# Nanobody design against a Hymenobacter carrier domain-containing protein

Target, a carrier domain-containing protein from Hymenobacter (possibly a single domain of it): MLPIQQQVYSYLPIRSTFTTKLASSSRFSEDLGMDQTDFFELVIRLENLYHVRIPDIELEQVRTADQLISCLNDQVVGQRWGCSLLMA

Starting nanobody, numbered sequentially along the chain: QVQLVESGGGLVQAGGSLRLSCAASGLTGFTLYMGWFRQAPGKEREFVAAIGYNGNTDYADSVKGRFTISRDNSKNTQYLQMNSLKPEDTAVYYCAAIELLSLPGFVTELYWGQGTQVTVSS

Folding the sequences together gives this model.
């Protein structure tokens, strides 16, 4: 499985990536032209891929690829902690 | 040093087929997208097709149903199968690739090939 950063970038709008140099601070709406439907489709795809759910309150704050990656990492790390507990 | 090398261009009669290939070398980061643009004499360069690492594709309306893009991630190579060619498809076809660099902030870089001529005679 690709690293989370590469996975997020791999689902961005293809044509926009050929016309706009992207950075982690690039904004989904203003820089990539994604509307609300595009954004939620991206989020659902990633949630399904990683078997996590990002709380709505956190999603309301997300504007950039960096912020989405951070939210995904937090959910995935929390899942690993729950799965990685060892019995002595 | 990044190099994109196109092959498969040439002369074909209308209704015929060609298969373009583009191999990328020298990329040090993750090859995010690969694609094709074309430029006919006296016209602006236009988008033709692109494919992502996960196999997601996008096509210009003028080529949908006739052209198929694919990629082999292990070889950093992409292919464009062009069927039912029309004289309007005559152009120089440019291979393009987008690399995702894991520098601070993850930045995309765009690279172009030298182009290959496709000529469709009526």
């Amino acid at each position: 499985m690709l690293p989370i950063q590469q996975q997020v970038y791999s689902y961005l709008p293809i044509r926009s990536t050929f016309t706009t140099k992207l950075a982690s601070s690039s904004r989904f709406s203003e820089d990539l032209g994604m509307d609300q439907t595009d954004f939620f489709e991206l989020v659902i795809r990633l949630e399904n891929l990683y078997h996590v759910r990002i709380p709505d309150i956190e999603l309301e704050q997300v504007r950039t690829a960096d912020q989405l990656i951070s939210c995904l990492n937090d959910q995935v790390v929390g899942q690993r902690w729950g799965c990685s507990l060892l019995m002595a | 040093q990044v190099q994109l090398v196109e092959s498969g261009g040439g002369l074909v009669q209308a209704g015929g087929s060609l298969r373009l290939s583009c191999a990328a070398s020298g990329l040090t980061g993750f090859t995010l997208y690969m694609g094709w643009f074309r430029q006919a004499p006296g016209k602006e360069r236009e988008f033709v097709a692109a494919i992502g690492y996960n196999g997601n594709t996008d096509y210009a309306d003028s080529v949908k149903g006739r052209f198929t893009i694919s990629r082999d991630n292990s070889k950093n190579t992409q292919y464009l199968q062009m069927n039912s060619l029309k004289p309007e498809d005559t152009a120089v076809y440019y291979c393009a690739a987008i690399e995702l660099l894991s520098l601070p902030g993850f930045v995309t870089e765009l690279y172009w090939g030298q182009g290959t001529q496709v000529t469709v005679s009526s």

All structures and binding effects described here are computed predictions that have not been tested by experiment.

## CDR2 and the target's N-terminal region

Q: The binder's N56, in CDR2, hydrogen bonds to the backbone of target S10. What does N to R at position 56 do?

A: The modelled interaction gets much stronger, and this variant becomes the template, the design on which new mutations are made and judged. R56 bonds to the target backbone at both S10 and L12 and lies against Y11 and I14. Its longer reach probably outweighs a nearby like charge, target R45, and the loss of a bond from binder N54 to target Q7.

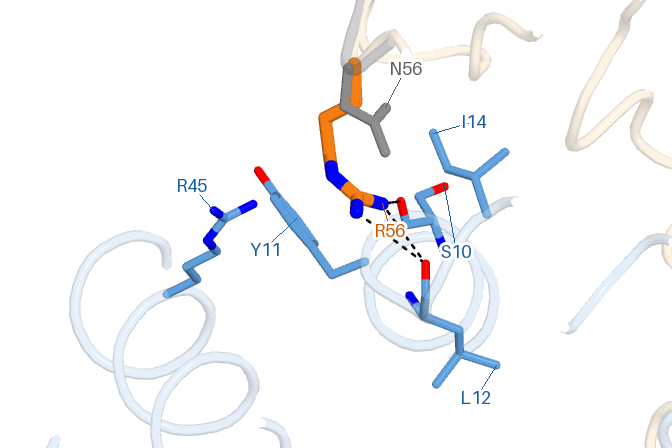
N to R at position 56, with the old side chain gray, the new one orange, and target S10, Y11, L12, I14 and R45 blue. These views use one predicted model apiece and draw its polar contacts as dashes; only those that persist from model to model count as bonds in the text.

Q: Also in CDR2, Y53 rests against target L2. How does Y to R at position 53 compare with the template?

A: It ranks worse, so Y53 stays. The arginine finds no lasting partner on the target. A flexible, charged side chain is probably a poor substitute for a ring lying against leucine.

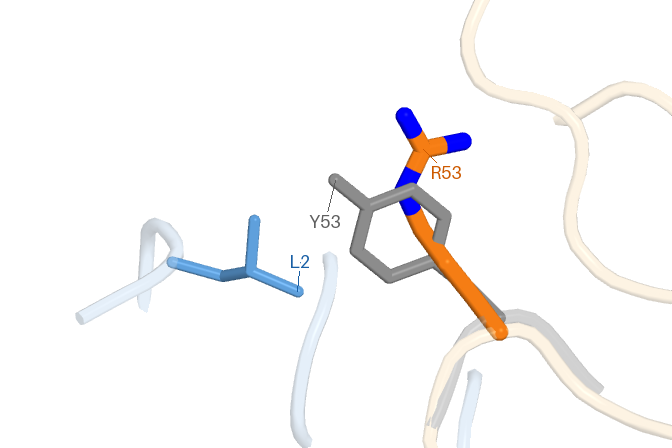
Y to R at position 53, shown with target L2.

## CDR1 and CDR3 around target Y9

Q: Y33 in CDR1 hydrogen bonds to the target backbone at Y9, S10 and L12, and touches S10, I14, T17 and F18. What follows from Y to D at position 33?

A: The modelled interaction weakens, and the mutation is dropped. D33 still meets target I14, T17 and F18 and gains a hydrogen bond to T17, but the backbone bonds disappear, as does the contact of binder D58 with target I14. Aspartate appears too short to reach the backbone that tyrosine engages.

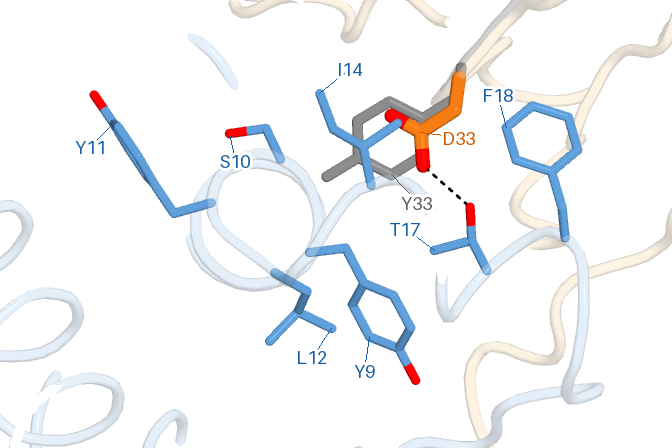
Y to D at position 33, among target Y9, S10, L12, I14, T17 and F18.

Q: In CDR3, F106 sits against target Q5 and Y9 and shares a backbone hydrogen bond with S24. Where does F to H at position 106 rank?

A: It ranks about level with the template, which keeps F106. Histidine also contacts target Q5 and Y9, while its backbone bonds to Y9 in place of S24. One flat aromatic ring seems able to stand in for another here.

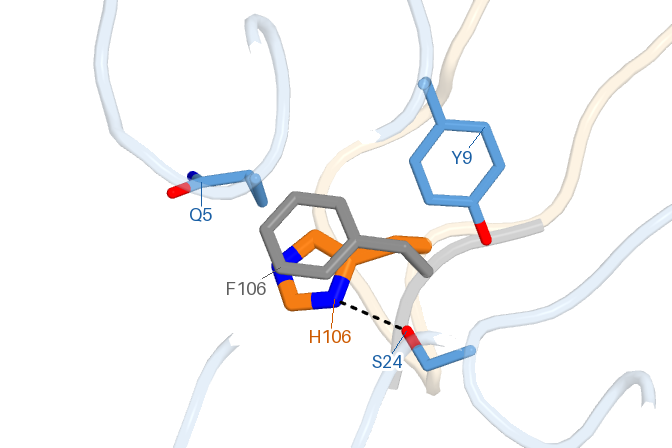
F to H at position 106, beside target Q5, Y9 and S24.

Q: The CDR1 residue L32 contacts target Y9 and S10. What is the effect of L to Y at position 32?

A: This variant ranks lower and is set aside. Y32 keeps the contact with target Y9 but loses S10. One possible cost is its polar hydroxyl, which gains no hydrogen bond to the target in return for approaching the interface.

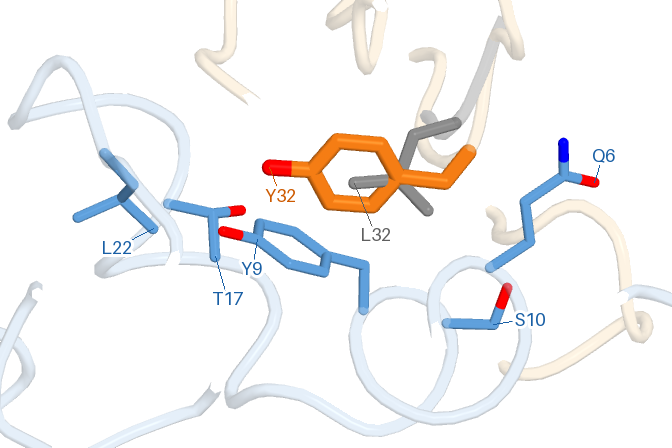
L to Y at position 32, with target Q6, Y9, S10, T17 and L22.

Q: L100 in CDR3 lies against target Q6 and Y9. How does L to M at position 100 fare?

A: The modelled interaction gets stronger, and M100 joins R56 in the template. Methionine preserves both contacts and also reaches target Q5. Its longer, unbranched side chain probably follows the helix surface more closely while remaining nonpolar.

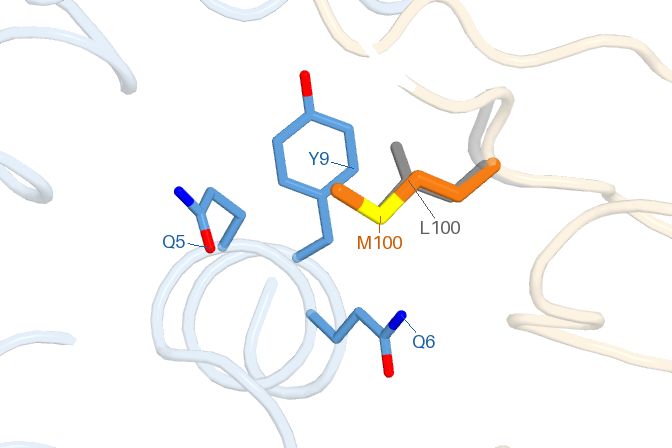
L to M at position 100, next to target Q5, Q6 and Y9.

Q: With binder L32 still touching target Y9 and S10, what comes of L to R at position 32?

A: The variant ranks far worse and is discarded. The prediction cannot place the binder reliably, so there are no new contacts to interpret. A plausible cause is the cost of burying a long, charged side chain where a nonpolar one fits.

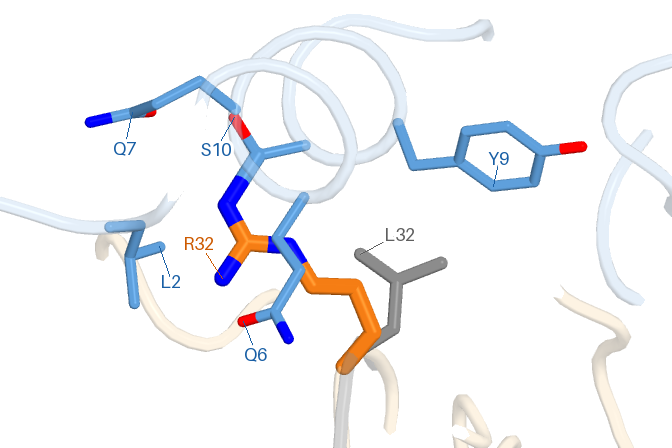
L to R at position 32, shown with target L2, Q6, Q7, Y9 and S10.

## Charged side chains near target K21 and R45

Q: E109 in CDR3 forms a salt bridge with target K21. What happens with E to Q at position 109, which removes the charge?

A: The ranking hardly moves, and the template retains E109. Glutamine only grazes target K21, which suggests that the salt bridge contributes little. Ion pairs often give a small net benefit because water solvates the separate charges well.

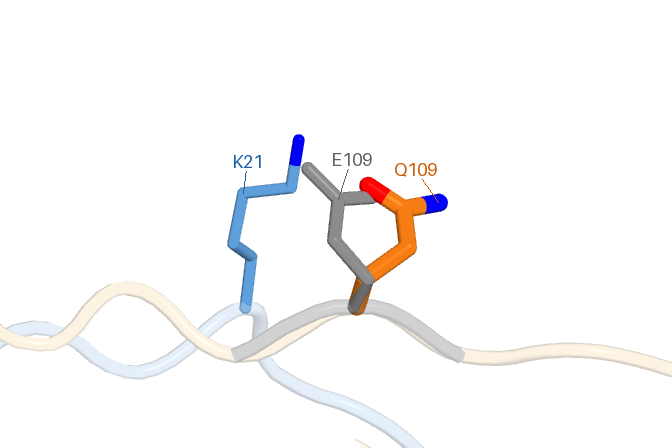
E to Q at position 109, beside target K21.

Q: Binder R56 bonds to the backbone of target S10 and L12, contacts Y11 and I14, and sits near the positive R45. How does R to M at position 56 compare?

A: The modelled interaction is weaker, so R56 remains. Methionine touches only target Y11, and its side chain cannot donate hydrogen bonds. Losing the backbone bonds and the I14 contact apparently costs more than relief from charge repulsion returns.

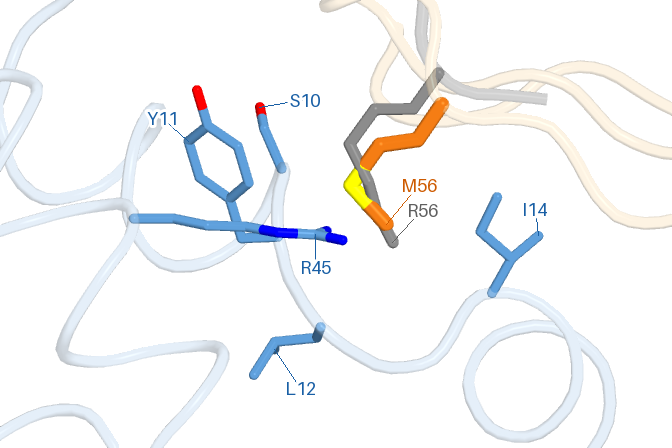
R to M at position 56, with target S10, Y11, L12, I14 and R45.

## CDR1 and CDR2 along the target's helices

Q: Binder L32 offers an aliphatic side chain to target Y9 and S10. What does L to F at position 32 bring?

A: It ranks higher, and F32 enters the template alongside R56 and M100. The ring touches target Y9 and T17, while the neighboring binder Y33 gains contact with target L12 and loses its bond to the Y9 backbone. A larger nonpolar surface probably bridges Y9 and T17 well. This also suggests that tyrosine's drawback here is its hydroxyl, since the ring itself fits.

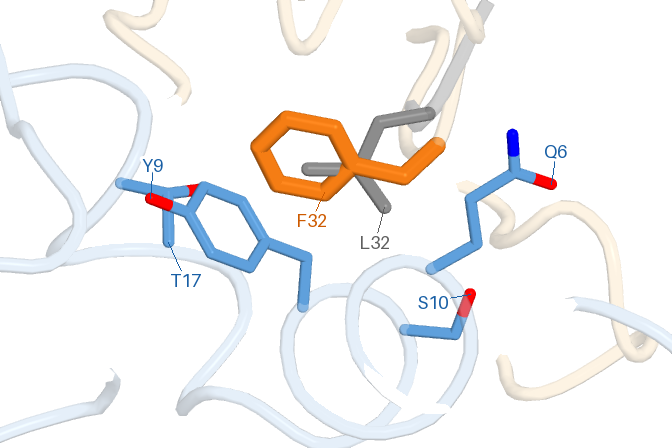
L to F at position 32, among target Q6, Y9, S10 and T17.

Q: G35, at the end of CDR1, makes only faint contact with target F18. What results from G to L at position 35?

A: The variant ranks much lower, and glycine stays. No dependable binding arrangement emerges. Target F18 is already surrounded by binder Y33, F37, A50, A96, I98 and L110, so leucine may take up the room that its ring needs.

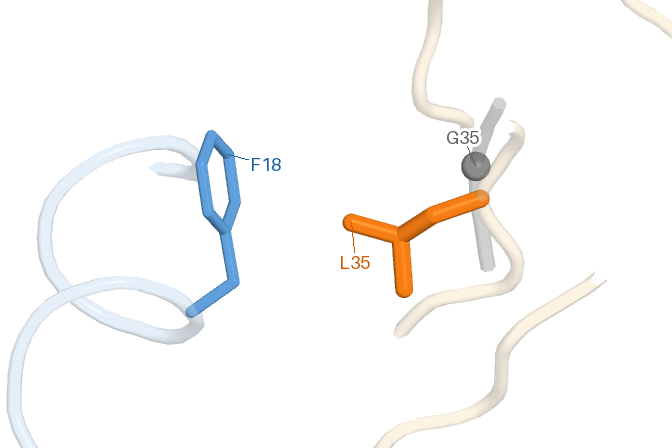
G to L at position 35, shown with target F18.

Q: The ring of binder Y53 meets target L2. Where does Y to L at position 53 rank?

A: It ranks below the template and is not kept. L53 has no persistent target contact. Elsewhere, binder N54 picks up target Y11, and binder Y33 stops packing against target L12. Since arginine also loses L2, the contact probably depends on the ring's shape and reach, which hydrophobicity alone does not replace.

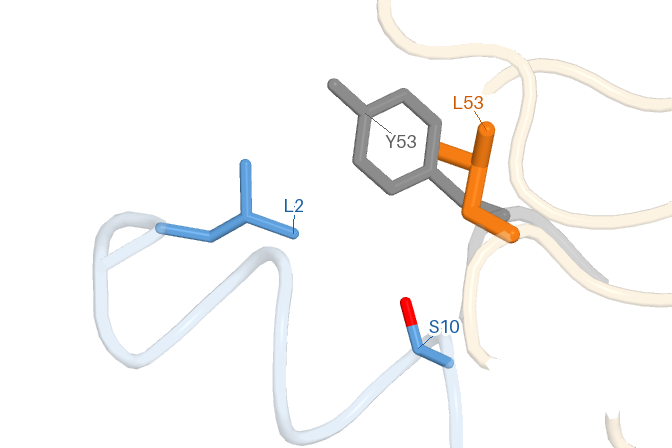
Y to L at position 53, with target L2 and S10.

Q: Binder F32 spans target Y9 and T17. How does the design respond to F to Q at position 32?

A: The modelled interaction gets weaker, leaving F32 in place. Glutamine keeps target Y9 and hydrogen bonds to S10 and the Q6 backbone, but gives up T17. Binder Y33 shifts a bond and a contact from target L12 to Y9, and binder F106 loses its packing against target S24. The new bonds probably fail to repay the lost nonpolar contact and the cost of stripping water from an amide.

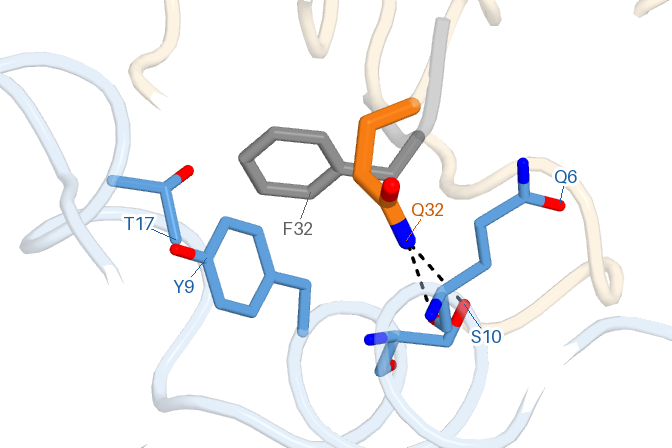
F to Q at position 32, beside target Q6, Y9, S10 and T17.

Q: Close to target R45, binder R56 lies along Y11 and I14 and bonds to the S10 and L12 backbone. What does R to F at position 56 do?

A: It ranks worse, and the template is unchanged. The ring contacts target I14 and R45 but forms neither backbone bond. Together with the methionine variant, this suggests that the site rewards a long hydrogen bond donor more than nonpolar bulk.

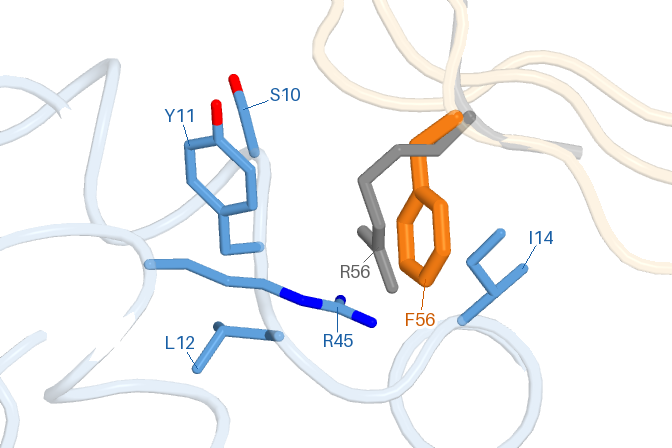
R to F at position 56, among target S10, Y11, L12, I14 and R45.

Q: T57 in CDR2 just brushes target I14. What is the effect of T to R at position 57?

A: The modelled interaction is essentially unchanged, and T57 is retained. Arginine makes the same marginal contact with target I14. The side chain probably points mostly away from the target, so extra length and charge matter little.

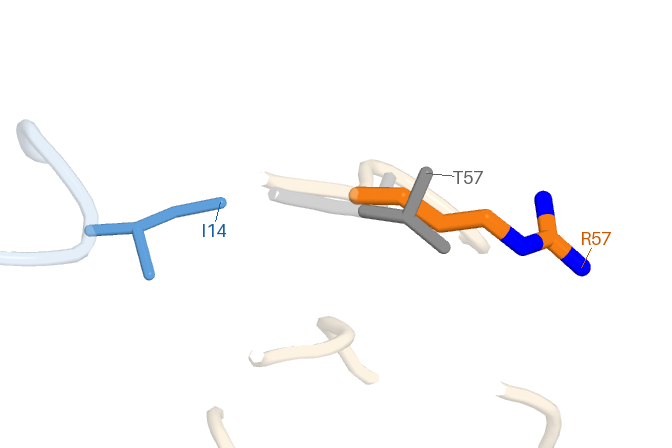
T to R at position 57, shown with target I14.

Q: F30 in CDR1 rests on target L2 and Q6. How does F to I at position 30 fare?

A: The modelled interaction becomes much weaker, so F30 stays. Isoleucine scarcely reaches either residue. Binder F32 also trades target T17 for Q6, while binder Y33 loses packing against target L12 and regains its bond to the Y9 backbone. The ring at position 30 may both cover the target's N-terminal end and help position the rest of CDR1.

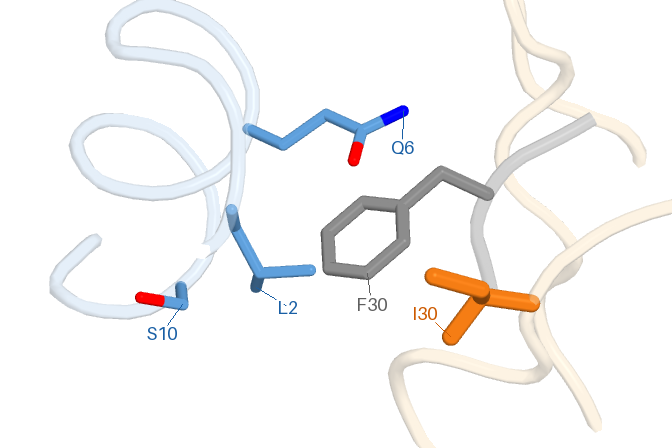
F to I at position 30, with target L2, Q6 and S10.

## CDR3 and the target loop from T20 to S24

Q: In the current template, binder F106 touches target Q5, Y9 and S24, and its backbone bonds to Y9. What follows from F to L at position 106?

A: The variant ranks lower and is not adopted. Leucine has the same partners and the same bond, so the contacts do not explain the difference. Given that histidine is tolerated, a preference for a flat ring is a reasonable guess.

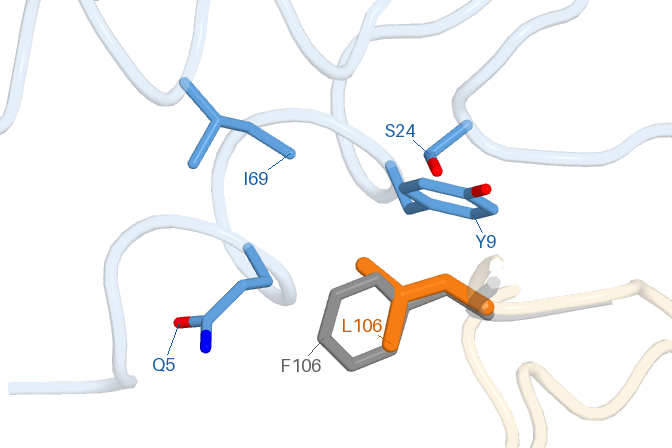
F to L at position 106, shown with target Q5, Y9, S24 and I69.

Q: The backbone of binder G105 hydrogen bonds to both the backbone and the side chain of target S24. Where does G to V at position 105 rank?

A: It ranks far lower, and the template keeps glycine. Valine loses those bonds and only skims target S24. The backbone of binder F106 switches its bond from target Y9 to S24, and binder V107 gains contact with target A23. Glycine probably permits a close approach or a backbone shape that branched valine cannot match.

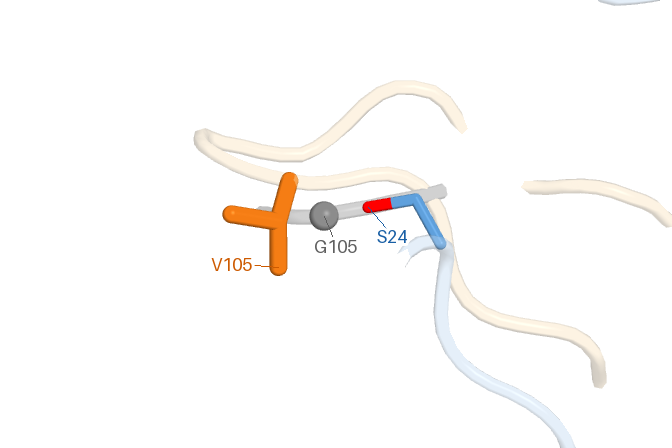
G to V at position 105, beside target S24.

Q: Binder T108 contacts target Y9 and L22, and bonds to the L22 backbone through both its own backbone and its hydroxyl. What comes of T to M at position 108?

A: This variant ranks much worse, so T108 remains. The predicted complex is too uncertain to show new contacts. Methionine lacks the hydroxyl and is larger, so it may both remove a bond and push the paired backbones apart.

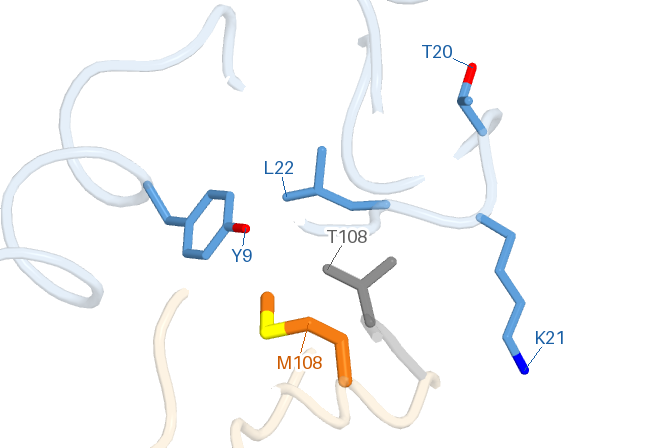
T to M at position 108, with target Y9, T20, K21 and L22.

## The whole interface

The best design overall carries N to R at position 56, L to M at position 100 and L to F at position 32. It ranks far better than the starting nanobody, and its interface is predicted with confidence.

Final sequence: QVQLVESGGGLVQAGGSLRLSCAASGLTGFTFYMGWFRQAPGKEREFVAAIGYNGRTDYADSVKGRFTISRDNSKNTQYLQMNSLKPEDTAVYYCAAIEMLSLPGFVTELYWGQGTQVTVSS

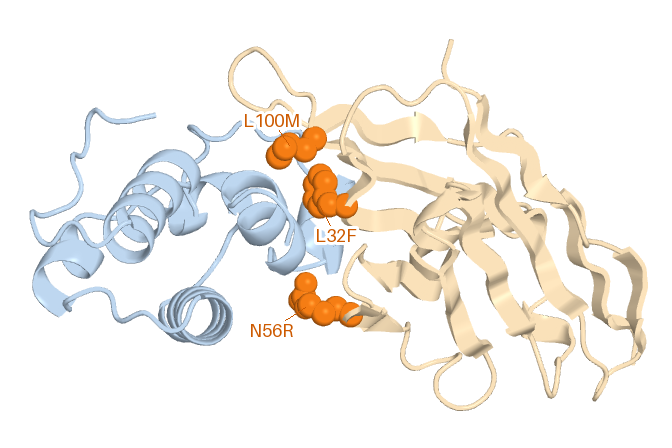
The final complex, with the target pale blue, the binder pale orange, and the side chains that differ from the start as orange spheres.

Along the target's helical face and N-terminal end, the predictions favor broad, largely nonpolar side chains. These are rings at binder positions 30 and 53 against target L2, phenylalanine at 32 against target Y9 and T17, and methionine at 100 and a ring at 106 against target Q5 and Y9.

They favor polar groups where these reach the target's backbone. Binder Y33 and R56 supply long hydrogen bond donors to target S10 and L12, while binder G105 and T108 hold CDR3 against target S24 and L22. Glycine at 35 appears to leave room for target F18. Binder positions 57 and 109 seem less demanding, although each is probed by only one mutation.

The predictions disfavor polar or charged residues at binder position 32, nonpolar replacements for R56, and the loss of the rings at 30, 33, 53 or 106. They weigh heavily against the bulkier side chains tried at 35, 105 and 108, where small residues probably let the two proteins fit closely together.